Fitting a minibinder to phosphoserine phosphatase

The binder covers a mostly helical surface of a Bacillota phosphoserine phosphatase, where aliphatic and aromatic side chains lie among several lysines. The binder itself has 66 residues and three helices.

Target: MNVYDFDKTIFDGDSTAKFYIHCLKKYPSIIALAPSLICAFLSYKVFKKKTKTQFKEIMYRFVTKIPDIDKEIEIFWDENISGIKNFYSETRQEDDLIISASPEFLIFPICERIGIKNMMASKVDKLTGKYSGENCHGEEKVIRFRNEYGDKEIEKFYSDSYIDTPLALIAKESYMVFGEEIKPWVFKNK

Starting design: SPVADIVDKLLSLLRFLVESADGEDVTPEFRREFSRHMSDLVGASEKHGHPFARAFRRLLNIFLNH

Every structure and binding effect here is computed, a presumably sensible guess rather than a measurement. Each trial mutates the current lead, initially the starting design. Target residues are always marked as such; all others are the binder's.

Trial 1. Terminal H66 rests against target V46 and F47. Is binding diminished in the H66→R variant?

Prediction: No, it is undiminished. Arginine keeps both contacts, perhaps through its hydrocarbon stem. The starting design remains the lead.

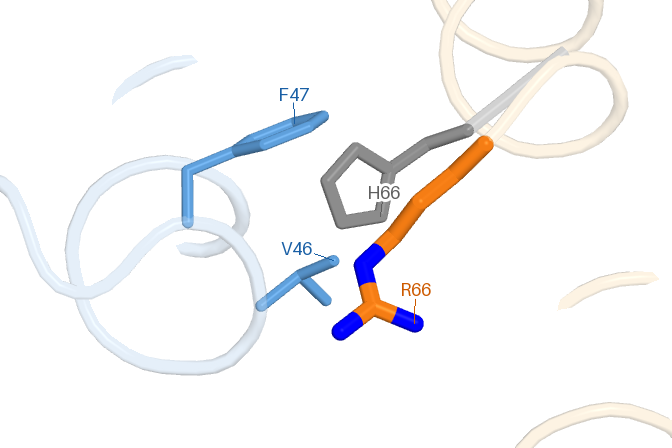
H66→R beside target V46 and F47, with the old side chain gray, the new one orange and target residues blue. In every panel, a dashed line is a polar contact in that particular model; the text follows the consensus of the predictions, so the two can differ.

Trial 2. Loop residue D25 grazes target K48. Does D25→G hurt or help binding?

Prediction: It helps, and G25 joins the current lead. Glycine only brushes target K45, so contacts explain little. Its backbone freedom may let the loop settle more comfortably.

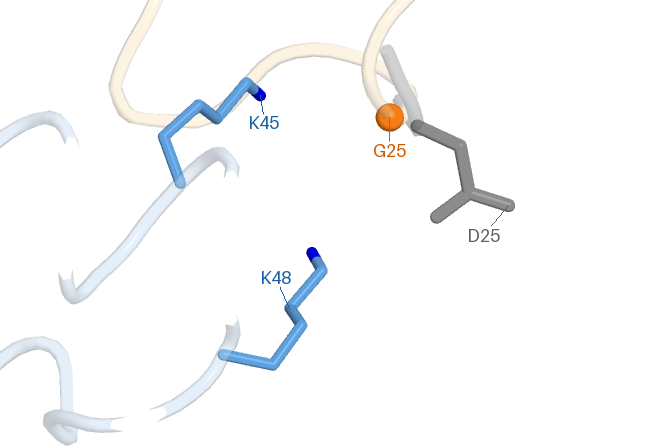
D25→G with target K45 and K48.

Trial 3. L17 in helix 1 meets target F41, while loop residue G23 makes a backbone hydrogen bond to target K45. How does L17→I with G23→K compare with the current lead in affinity?

Prediction: It matches closely, and neither mutation is kept. I17 touches target F41 and F55, and K23 retains the bond, which presumably needs no particular side chain.

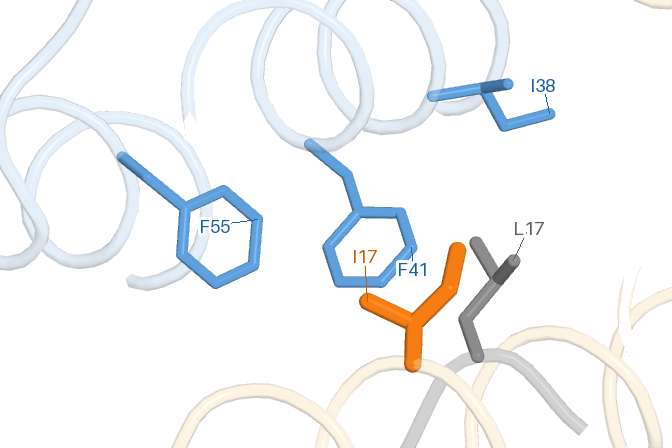
L17→I with target I38, F41 and F55.

Trial 4. L14 in helix 1 touches target Y20, and F56 in helix 3 covers target A34, P35 and I38. Could L14→I with F56→K weaken the interaction?

Prediction: Yes, it likely does, and both are dropped. I14 adds target L24, A34 and L37, but K56 finds no stable partner, and several helix 1 contacts shift. Trading a ring for a charge on a nonpolar patch is a plausible cause, though neither mutation is tested alone.

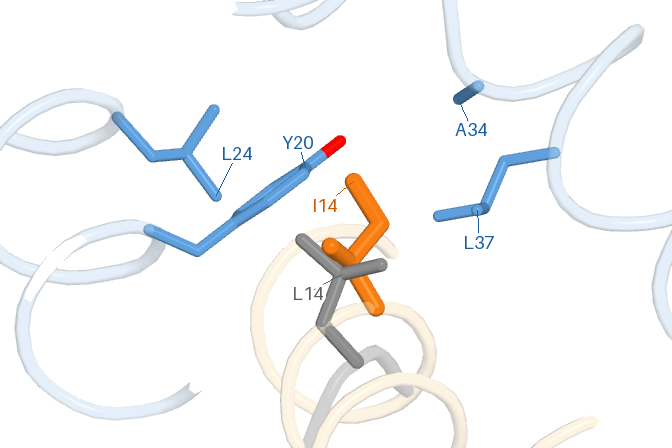
L14→I with target Y20, L24, A34 and L37.

Trial 5. L14 leans on target Y20, and F52 in helix 3 lies over target I31, A32 and P35. Is binding diminished by L14→V with F52→N?

Prediction: No, it is enhanced, and both are carried forward. V14 still meets target Y20. N52 touches target P35 and hydrogen bonds to the backbone of target I31, a residue that I6 and H50 now also reach. Smaller side chains may allow a closer fit, but the credit cannot be divided.

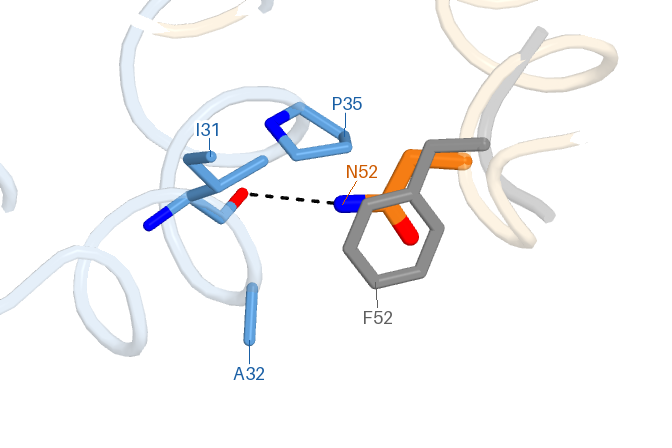
F52→N with target I31, A32 and P35.

Trial 6. L59 in helix 3 contacts target P35, I38 and C39. Does L59→V hurt or help binding?

Prediction: Neither, so L59 stays. Valine keeps only target I38, and N52 loses its hydrogen bond and packing. New contacts from F30, F34 and F56 may compensate.

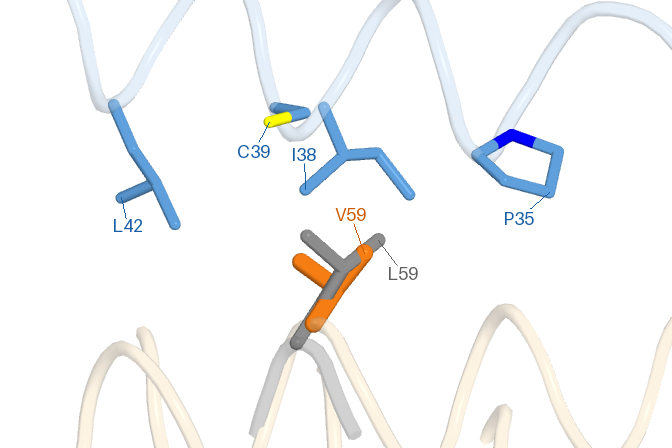
L59→V with target P35, I38, C39 and L42.

Trial 7. H66 ends the chain against target V46 and F47. How does H66→W compare with the current lead in affinity?

Prediction: The two are closely matched, and the lead is unchanged. The larger ring reaches the same pair, suggesting that extra bulk has little to gain here.

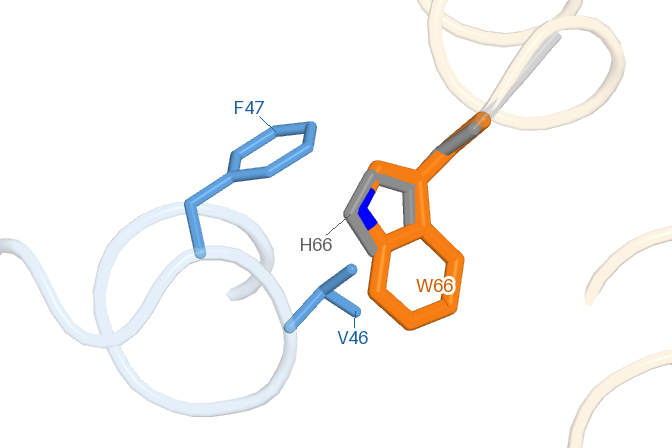
H66→W with target V46 and F47.

Trial 8. In the current lead, V7 of helix 1 sits against target P28 and I31. Could V7→Y weaken the interaction?

Prediction: Yes, it probably weakens it, so V7 stays. Tyrosine retains only target I31, while V3, I6 and R15 lose their contacts with target P28, I31 and I21, respectively. The bulky ring may nudge the helix out of place.

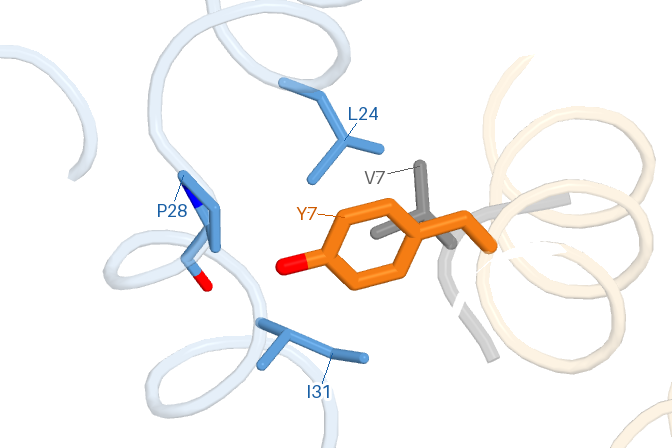
V7→Y with target L24, P28 and I31.

Trial 9. L13 in helix 1 meets target I38. Is binding diminished in the L13→Y variant?

Prediction: Yes, it is diminished, and the mutation is discarded. Tyrosine still touches target I38, so the contacts leave the decline unexplained. A rigid ring with a polar tip may suit this aliphatic spot less well.

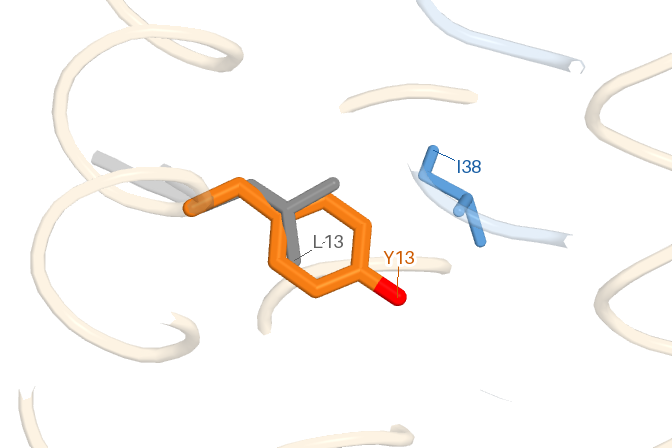
L13→Y with target I38.

Trial 10. S20 in helix 1 makes a backbone hydrogen bond to target K45, and L59 touches target P35, I38 and C39. Does S20→V with L59→S hurt or help binding?

Prediction: Neither, and the lead stands. V20 preserves the bond, while S59 merely skims target I38 and L42. F30 and F63 gain nonpolar contacts, possibly offsetting the lost leucine.

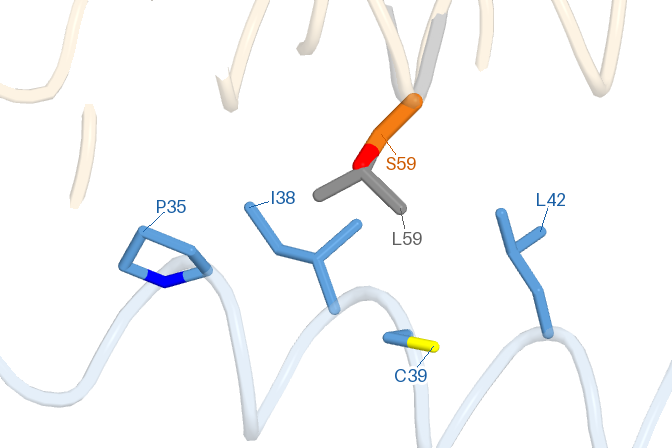
L59→S with target P35, I38, C39 and L42.

Trial 11. L59 again starts against target P35, I38 and C39. How does L59→Y compare with the current lead in affinity?

Prediction: It is about level and is not adopted. Tyrosine keeps the same partners. With valine and serine also tolerated, this position appears undemanding.

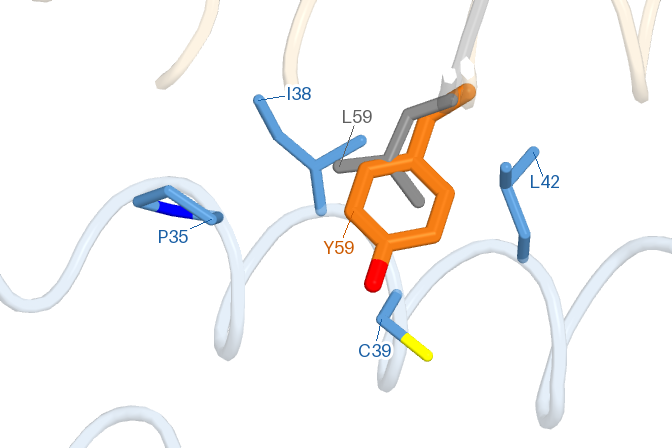
L59→Y with target P35, I38, C39 and L42.

Trial 12. F34 in helix 2 rests on target L42. Could F34→V weaken the interaction?

Prediction: Yes, that is likely, so F34 remains. Valine makes no lasting contact with the target, probably because it is too short to span the gap.

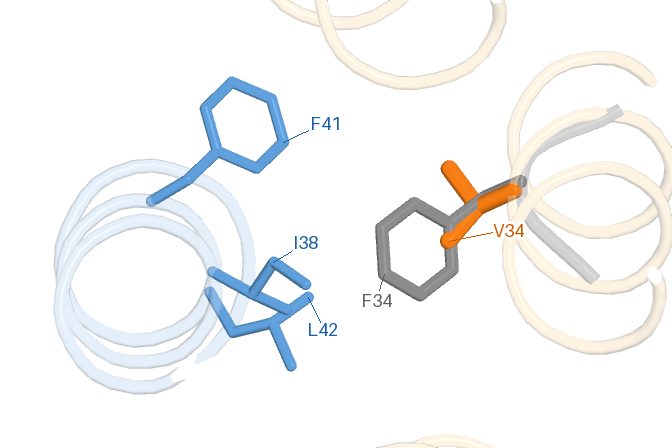
F34→V with target I38, F41 and L42.

Trial 13. Loop residue G23 holds target K45 through a backbone hydrogen bond. Is binding diminished in the G23→R variant?

Prediction: No, it is about the same, and G23 stays. As with lysine, the bond survives, suggesting that the backbone matters more here than the side chain.

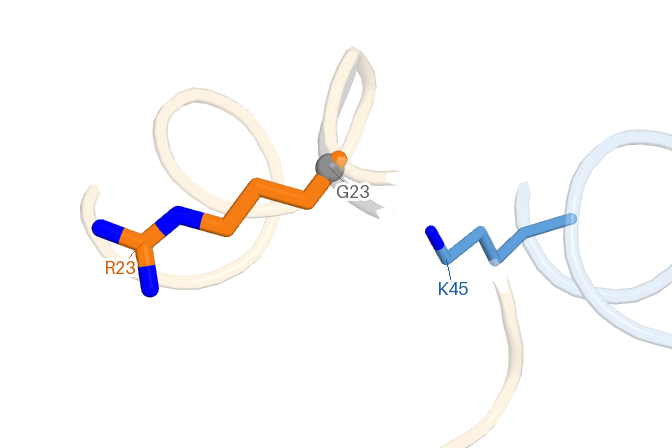
G23→R with target K45.

Trial 14. L11 in helix 1 lies against target I21, L24 and K25. Does L11→S hurt or help binding?

Prediction: It helps, and S11 enters the current lead. Serine touches only target I21, but V7 shifts from target I31 to target K25, D22 reaches target I163, and F34 meets target F41. R15 also no longer sits near the like charge of target K25. A small residue may let the helix reseat and ease that repulsion.

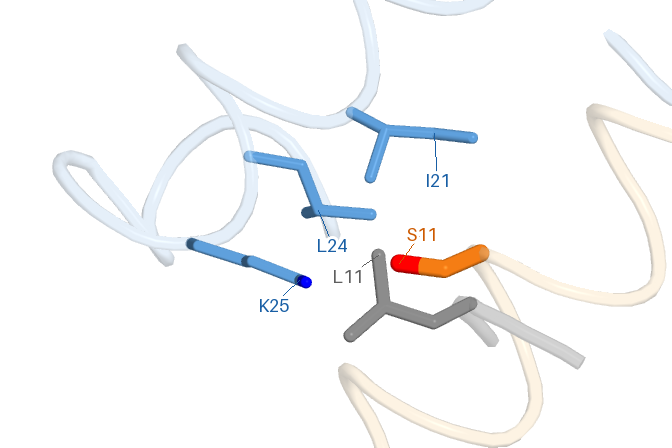
L11→S with target I21, L24 and K25.

Trial 15. Loop residue V26 touches target V46. How does V26→L compare with the current lead in affinity?

Prediction: It is a close match and is not retained. The longer leucine also reaches target K45, apparently to little benefit.

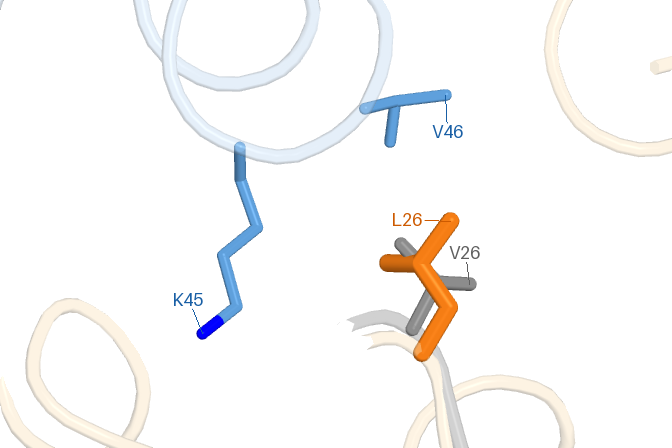
V26→L with target K45 and V46.

Trial 16. G23 has its backbone bond to target K45, and H66 contacts target V46 and F47. Could G23→K with H66→Q weaken the interaction?

Prediction: Unlikely; it should stay similar, and neither is kept. K23 maintains the bond, while Q66 retains only target F47. Both positions again seem permissive.

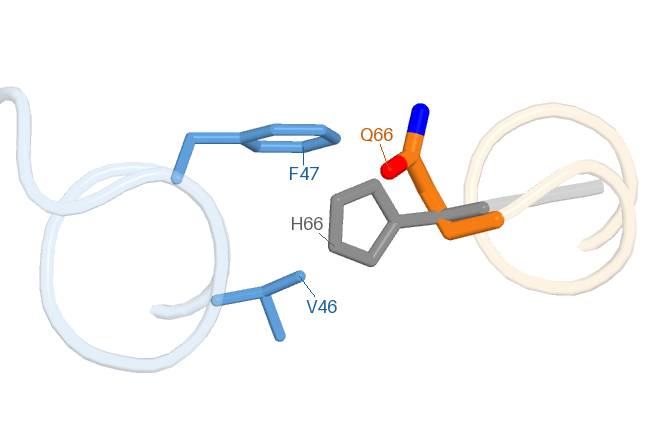
H66→Q with target V46 and F47.

The best design of the series carries L11→S, L14→V, D25→G and F52→N. It is predicted to bind far better than the start, with a confidently modelled interface.

Final design: SPVADIVDKLSSLVRFLVESADGEGVTPEFRREFSRHMSDLVGASEKHGHPNARAFRRLLNIFLNH

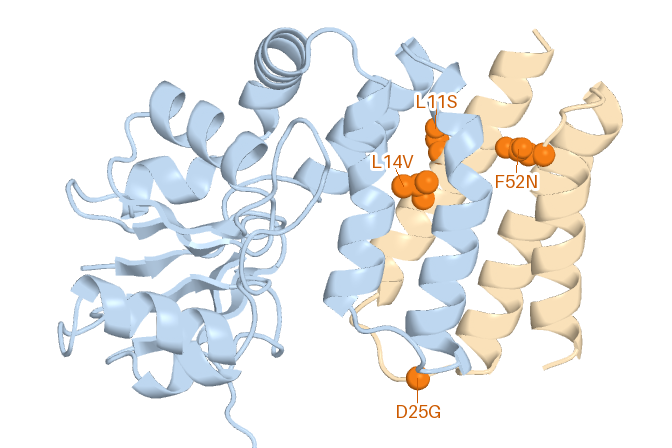
The final complex, with the target pale blue, the binder pale orange and side chains that differ from the start as orange spheres.

For this target, the predictions favor a nonpolar face with carefully sized side chains. That means compact V7 and aliphatic L13 in helix 1, a phenylalanine at 34 to reach target F41 and L42, and probably another at 56 over target A34, P35 and I38. They also favor a small serine at 11 and the pairing of V14 with N52, whose amide can bond to the target backbone.

Around the first loop, the modelled interface features backbone hydrogen bonds to target Y44 and K45 and a salt bridge from D22 to target K52. Glycine is preferred to aspartate at 25, and in the final design it also bonds to target K45. Positions 23, 59 and 66 accept varied side chains without predicted gain. The predictions argue against tyrosine at 7 or 13, a short side chain at 34 and, less certainly, lysine at 56.